# Side-chain changes in a minibinder against a VapC toxin

The target was a VapC family toxin from a type II toxin-antitoxin system of Lichenihabitans, possibly a single domain of the protein.

Target sequence: MKAVLIDTHALAWGLYASRRLSNVARTTIGEAENVFVSPASLYEMAHKVRLGKWPEMAPFLPNLIDELVEQGIEMVQLDAKICVLAGSMAWPHRDPFDRLLATTALSHAVPIVSADSIFDGIVSRIW

Starting design, a 63-residue minibinder: MLTEEEITRLVRGLIWALFIRGDLEKFRRGARRARRLYEELGLEDKARWAEEEFRRVEREALQ

Co-folded model of the target and the binder:
């Protein structure tokens, strides 16, 4: 019985069927009983699309939330305590989205599905 | 009665169903339905786009 948090890029690669999503990640997401996504990832996607940095995601944004609900993906809450802990965590990595994701995964006691090895040593990572 | 937007959502759900969930039968059944729905609306370019996307996704999922 598994629950996982998927990071921003892993979610996107699953949505548009990119081979950049590893076979282990695909299997893990497809077989997990609970798949969590953070609102921080949704903000990051929307923000990067607006800046022109992520054109592959642009067509997905108008219906993104409905599509996630239809796939059974749970958008977990980004509460005030998680935000304070993410900002305060003794971790030299500066990316605020990664810090929010790591804290969210720790708070729910779940691993993160992510290609980024920066999470190693902070939260259990699947890739 | 489905709108163009609703058919596009169906297409995207089928991509996930195959690529992530491995449900080939749901994918193939839905792909035929989505193509038919676009054609009934007169959206031939969308039907062609969807057909090409379904082929790509099948290749990616089945390697």
């Amino acid at each position: 019985m598994k629950a996982v948090l998927i990071d921003t890029h892993a979610l996107a690669w699953g949505l548009y069927a990119s081979r950049r999503l590893s076979n282990v990640a695909r299997t893990t997401i497809g077989e997990a009983e609970n798949v969590f996504v953070s609102p921080a990832s949704l903000y990051e996607m929307a923000h990067k699309v607006r800046l022109g940095k992520w054109p592959e995601m642009a067509p997905f944004l108008p219906n993104l939330i409905d599509e996630l609900v239809e796939q059974g993906i749970e958008m977990v809450q980004l509460d005030a305590k998680i935000c304070v802990l993410a900002g305060s965590m003794a971790w030299p990595h500066r990316d605020p989205f990664d810090r929010l994701l790591a804290t969210t995964a720790l708070s729910h006691a779940v691993p993160i599905v992510s290609a980024d090895s920066i999470f190693d040593g902070i939260v259990s990572r699947i890739w | 009665m489905l709108t163009e937007e609703e058919i596009t959502r169906l297409v995207r759900g089928l991509i996930w169903a195959l690529f992530i969930r491995g449900d080939l039968e749901k994918f193939r059944r839905g792909a035929r339905r989505a193509r038919r729905l676009y054609e009934e609306l007169g959206l031939e370019d969308k039907a062609r786009w969807a057909e090409e996307e379904f082929r790509r996704v099948e290749r990616e999922a089945l390697q």

All structures and binding effects here were predicted by a model, and experiments might show something different.

The starting design rested mainly on its first helix. Binder W16, F19 and I20 covered a largely nonpolar patch that included target G14, L15, L21, I29 and I73. Earlier in that helix, binder E5, R9 and R12 faced the target stretch from P59 to E67. The third helix and tail lay along target Y16, A17, R19 and R26. This design was the first baseline.

## 1. G13S

Adding a serine side chain to helix 1 with G13S was predicted to improve binding. The glycine had only grazed target Q71, while serine lightly met both E67 and Q71, and binder W16 gained packing against target L11. A small hydroxyl group may have suited this polar edge of the site. The mutant became the baseline.

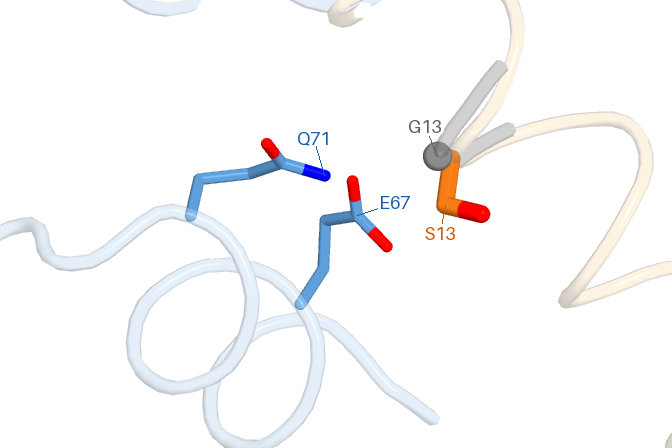
G13S beside target E67 and Q71, with the old residue in gray, the new side chain in orange and target residues in blue. Each close-up shows one of several predicted models, with close polar atoms joined by dashes; the text counts only contacts that most of the models share.

## 2. R12E and E60A

With R12E in helix 1 and E60A in helix 3, predicted binding was much weaker. Binder R12 had rested against target P59 and F60, and binder E60 had formed a salt bridge with target R19. The mutant could not be placed reliably on the target. An acid near target E67, the missing salt bridge, or both could have been responsible. Neither change was kept.

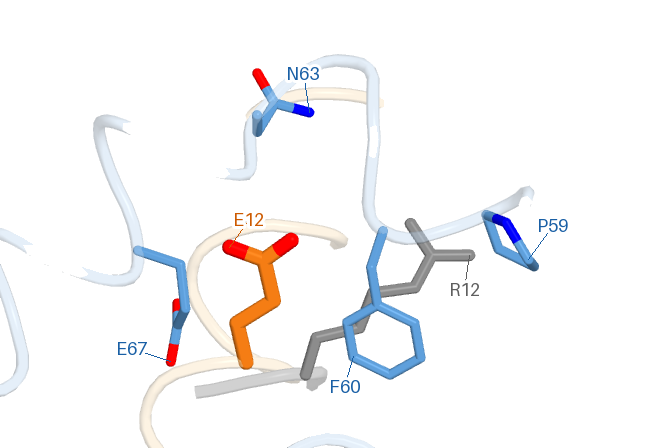
R12E overlaid on the baseline pose, with target P59, F60, N63 and E67.

## 3. R12I and F19Q

The helix 1 pair R12I and F19Q was predicted to be very harmful. Binder R12 had hydrogen-bonded to the backbone of target P59, and binder F19 had nestled among target G14, A17, S18, L21 and R26. No dependable pose emerged for the mutant. Trading a well-packed ring for a polar amide was plausibly costly, though its effect could not be separated from that of R12I. The baseline stood.

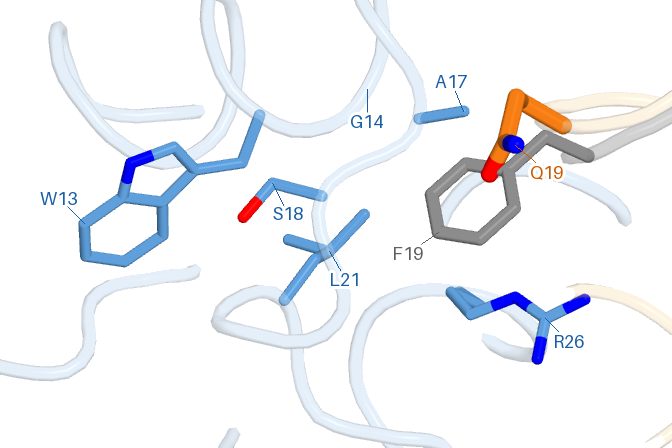
F19Q superimposed on the baseline pose, with target W13, G14, A17, S18, L21 and R26.

## 4. S13A

Predicted affinity was lower after S13A removed the serine hydroxyl. Alanine still brushed target Q71 but no longer reached E67. Binder I15 also came away from target Y16 and A17, and binder W16 from target L11. Because alanine favors helices more than serine does, the advantage of serine probably lay in its polarity rather than in helix stability. Binder S13 was retained.

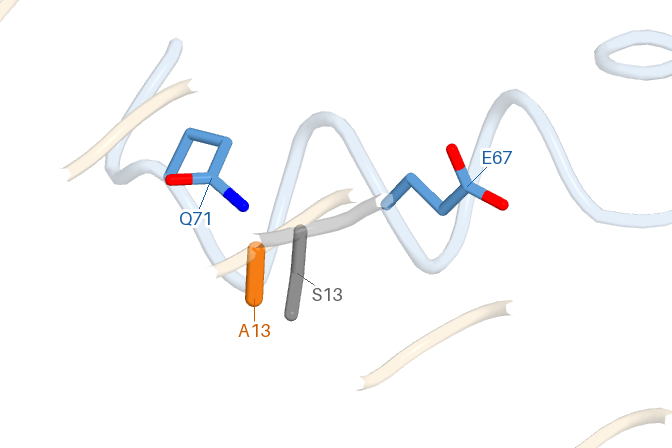
S13A next to target E67 and Q71.

## 5. E5D and A61P

Combining E5D in helix 1 with A61P in helix 3 was predicted to impair binding severely. Aspartate skimmed target N63 just as glutamate had. Proline lost the backbone hydrogen bond between binder A61 and target R26, and binder I15 and W16 lost some packing. Proline may have distorted the end of the helix, but neither change was tested alone. Both were dropped.

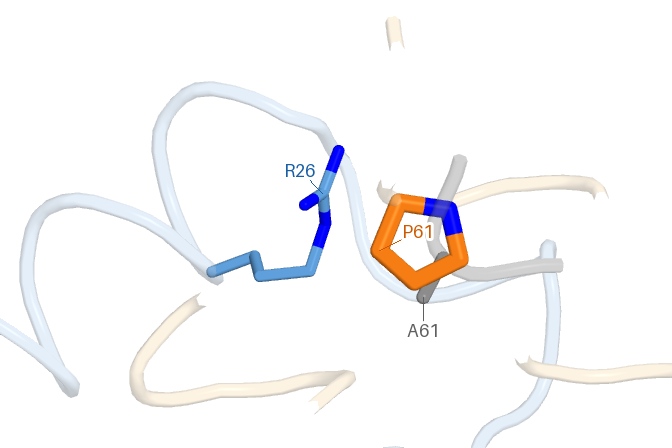
A61P near target R26.

## 6. E5N and R12H

E5N and R12H, both in helix 1, together gave stronger predicted binding. Asparagine formed a hydrogen bond with target N63, which glutamate had only brushed in the baseline. Histidine kept the packing against target F60 but gave up arginine's contacts with target P59. A neutral amide and a compact ring seemed to fit here better than the longer, charged pair. This mutant became the baseline, carrying G13S with it.

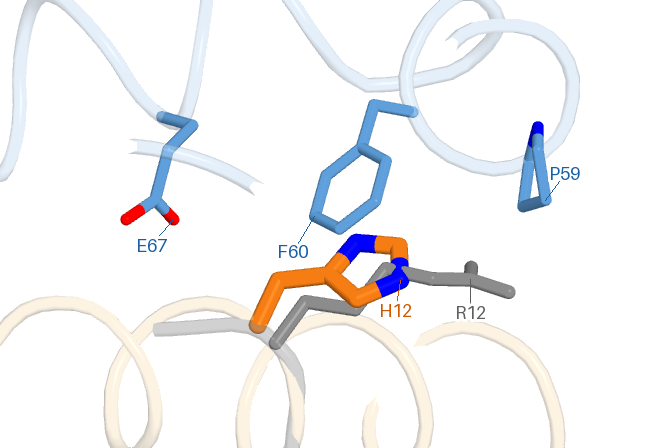
R12H with target P59, F60 and E67.

## 7. H12L

H12L was predicted to be harmful. Histidine had packed only against target F60, whereas leucine also reached N63 and E67, and binder W16 lost its contact with target L11. The wider footprint put a nonpolar side chain against polar groups, possibly shielding them from water without offering a hydrogen bond. Histidine stayed.

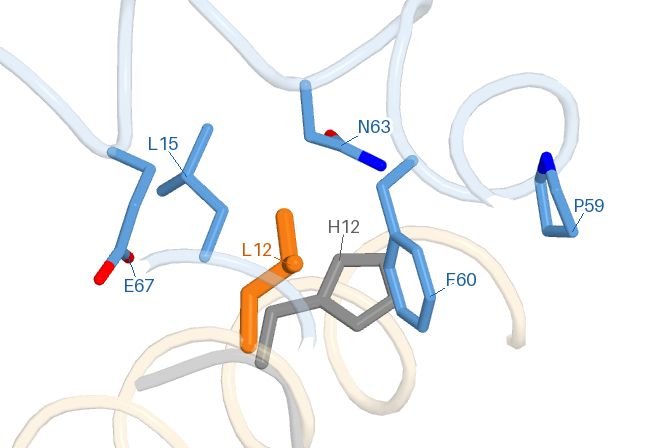
H12L among target L15, P59, F60, N63 and E67.

## 8. H12R and I20F

Predicted affinity was far lower for the helix 1 mutant carrying H12R and I20F. Arginine regained its hydrogen bond to the backbone of target P59. Phenylalanine kept isoleucine's contacts with target G14, R26 and I29 and added L21 and G30. Meanwhile, binder I15 left target Y16 and A17, and binder R9 switched its salt bridge from target D66 to E70. The bulkier ring may have shifted the helix, although its own share was not isolated. The pair was discarded.

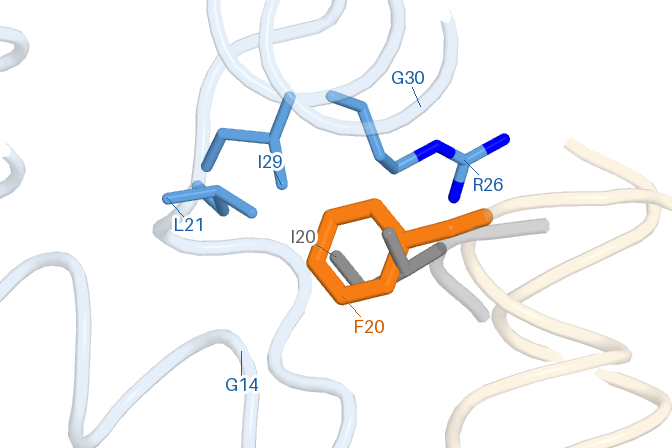
I20F with target G14, L21, R26, I29 and G30.

## 9. H12R

On its own, H12R made predicted binding weaker. Arginine kept the contact with target F60, packed against P59 and bonded to its backbone. However, binder R9 gave up its salt bridge with target D66 and replaced binder N5 as the hydrogen-bond partner of target N63. Histidine was therefore preferred in this background, perhaps because it left the neighboring polar contacts intact. The baseline was unchanged.

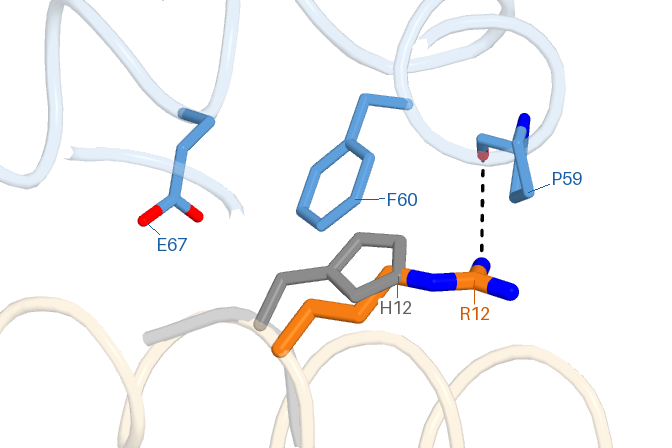
H12R beside target P59, F60 and E67.

## 10. K26R

The helix 2 change K26R was predicted to be harmless, with no clear benefit. Neither lysine nor arginine made lasting contact with the target, and the positive charge was preserved. Elsewhere, binder R9 gained a salt bridge with target E70 and binder H12 a hydrogen bond with target E67, without shifting the outcome. The change was not carried forward.

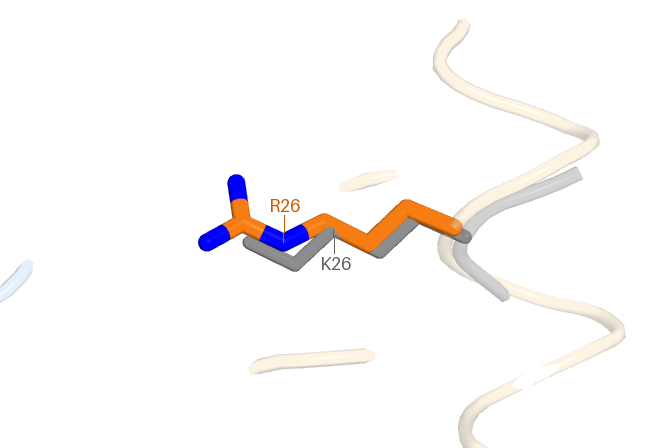
K26R on the binder, with no target residue near enough to be drawn.

## 11. F19M

F19M, in helix 1, was predicted to impair binding. Methionine met the same target residues as phenylalanine, but the position lost its backbone hydrogen bond to target R26. Binder I20 also slipped off target G14 and R26, and binder R21 lost its bond to the backbone of target Q71. New contacts from binder I15 and E60 did not compensate. The rigid ring may have seated this end of the helix better than a flexible chain, and it was kept.

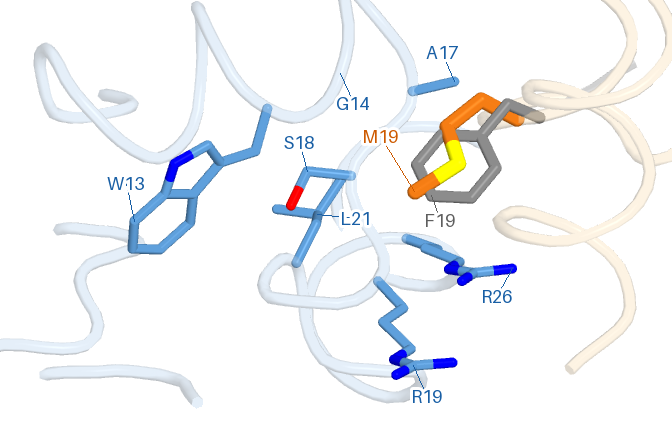
F19M amid target W13, G14, A17, S18, R19, L21 and R26.

## 12. R21S

Predicted affinity was about the same with R21S at the end of helix 1. Arginine had hydrogen-bonded to target Q71, including its backbone, while serine made no persistent contact. Those bonds may have been worth little more than the bonds to water that they displaced. The baseline kept its arginine.

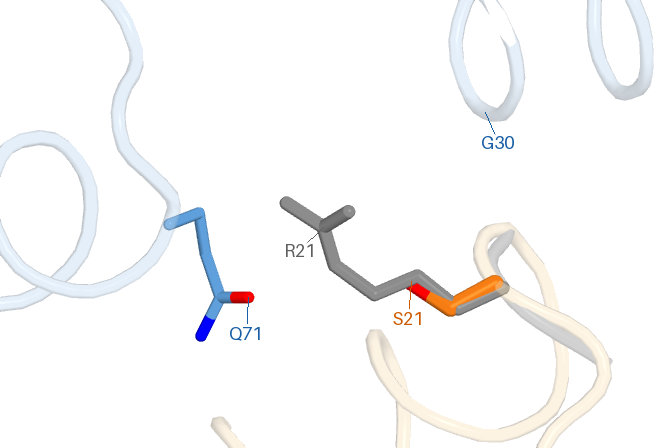
R21S with target G30 and Q71.

## 13. H12R and S13G

Restoring two starting residues with H12R and S13G led to weaker predicted binding. Arginine added contacts with target P59 and a salt bridge with E67, while glycine lost serine's light contacts with target E67 and E70. Binder I15 again separated from target Y16 and A17. The result agreed with the single changes at both positions, and the mutant was set aside.

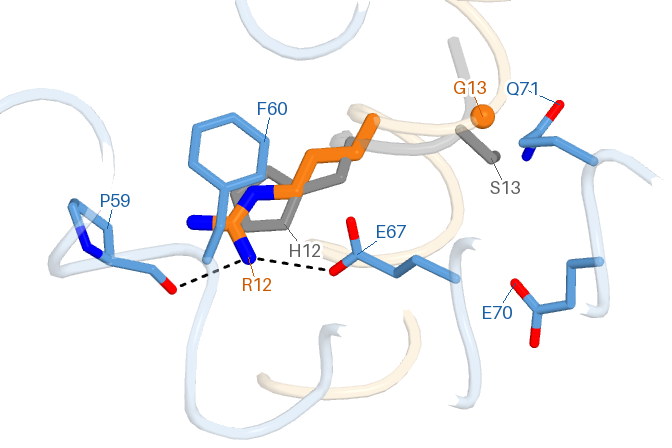
H12R and S13G with target P59, F60, E67, E70 and Q71.

## 14. W16N and Q63Y

W16N in helix 1, made with Q63Y in the tail, was predicted to be highly harmful. Binder W16 had spanned target L11, G14, L15, I29 and I73 and hydrogen-bonded to Q71, whereas binder Q63 had simply leaned on target R19. The mutant's placement was too uncertain to assign contacts. Losing the large indole from a nonpolar patch seemed the likelier cause, though the pairing left this unproven. Neither change was adopted.

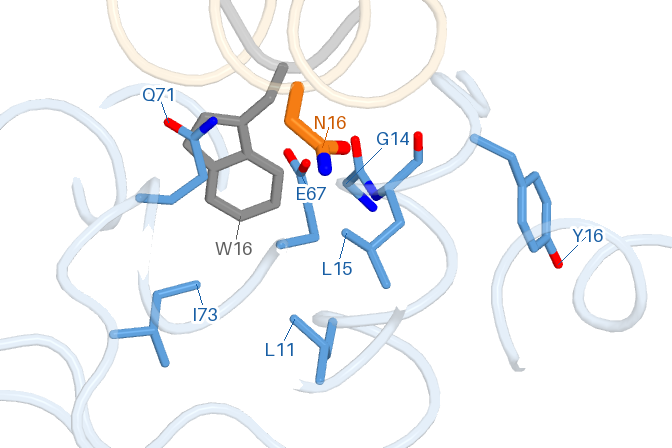
W16N mapped onto the baseline pose, with target L11, G14, L15, Y16, E67, Q71 and I73.

## 15. S13E

S13E left predicted binding essentially unchanged. Serine had lightly met target E67, E70 and Q71, and glutamate grazed only Q71. Binder R9 gained a salt bridge with target E70, and binder H12 a hydrogen bond with target E67. Since glutamate matched serine despite the nearby acids, while glycine and alanine did not, polarity may have mattered more than size here. Serine remained in the baseline.

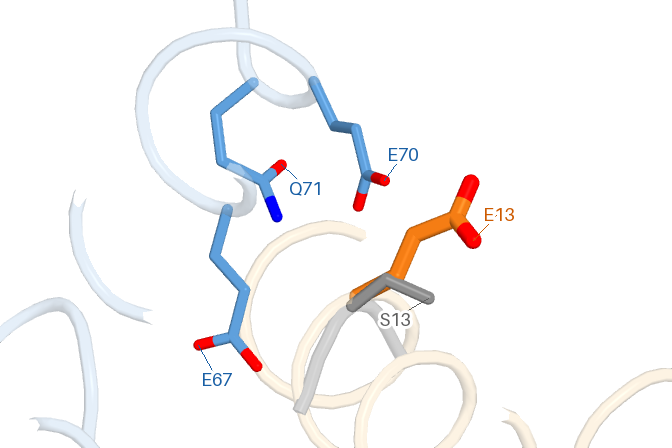
S13E near target E67, E70 and Q71.

## 16. E60L

In helix 3, E60L was predicted to be neutral. Glutamate had packed against target R19 and bonded to its backbone, whereas leucine lay against both S18 and R19. Binder I15 and F19 lost some packing, and binder A61 lost its backbone bond to target R26. Leucine's added packing may have offset these losses. The change was not kept.

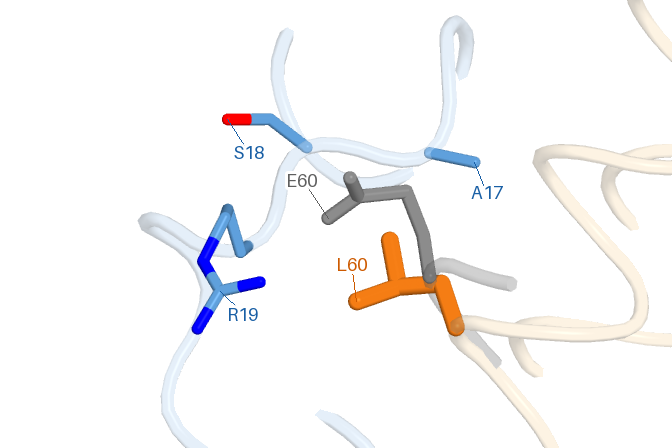
E60L alongside target A17, S18 and R19.

## 17. N5S and H12Y

The mutant with N5S and H12Y in helix 1 had lower predicted affinity. Serine lost asparagine's hydrogen bond to target N63, while tyrosine kept the contact with target F60 and extended to P59. Serine may have been too short, or tyrosine too bulky, and the two effects could not be told apart. The baseline held.

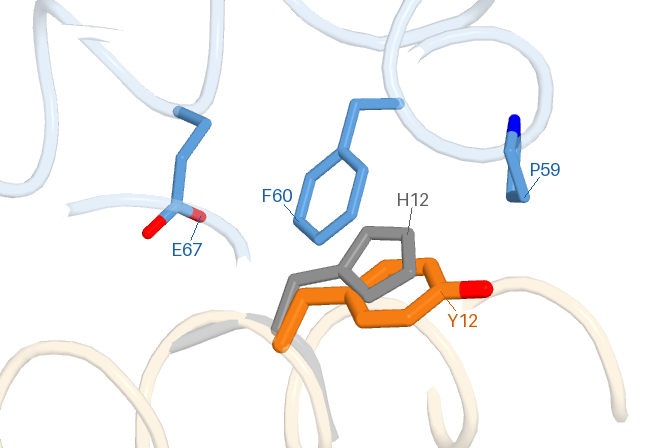
H12Y with target P59, F60 and E67.

## The final design and what the target wants

The best design overall was mutant 6, which carried E5N, R12H and G13S. Its predicted binding was stronger than that of the starting design, and its interface was modelled with confidence.

Final sequence: MLTENEITRLVHSLIWALFIRGDLEKFRRGARRARRLYEELGLEDKARWAEEEFRRVEREALQ

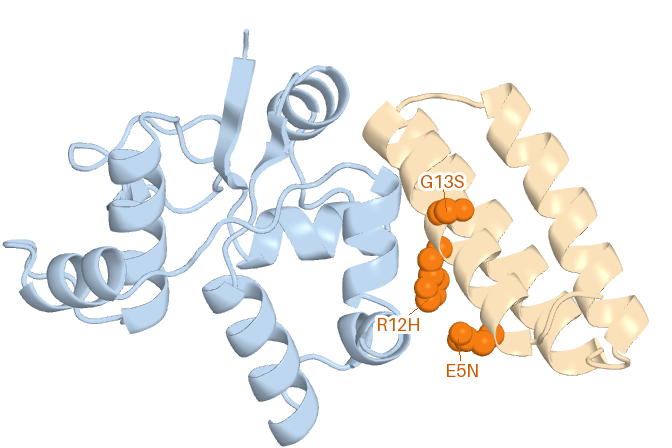
The whole final complex, with the target in pale blue, the binder in pale orange and the side chains changed by E5N, R12H and G13S as orange spheres.

The predictions favored a helix that laid binder W16, F19 and I20 on the nonpolar surface around target G14, with binder I15 against target Y16 and A17. Phenylalanine was preferred to methionine at binder position 19. The case for tryptophan at 16 and isoleucine at 20 rested on their contacts and on paired changes.

Beside this core, the predictions favored polar binder residues: histidine over leucine or arginine at position 12, facing target F60, and serine or glutamate over glycine or alanine at position 13. Binder N5 reached target N63, though its own benefit was never isolated, and binder R9 paired with target D66. Binder positions 21, 26 and 60 each tolerated a single replacement.

The predictions argued against combinations that put polar amides in place of the binder's core aromatics, enlarged position 20, placed proline at 61, or joined an acid at 12 with alanine at 60. Extra contacts at one position were a poor guide to predicted affinity, especially when neighboring residues lost theirs.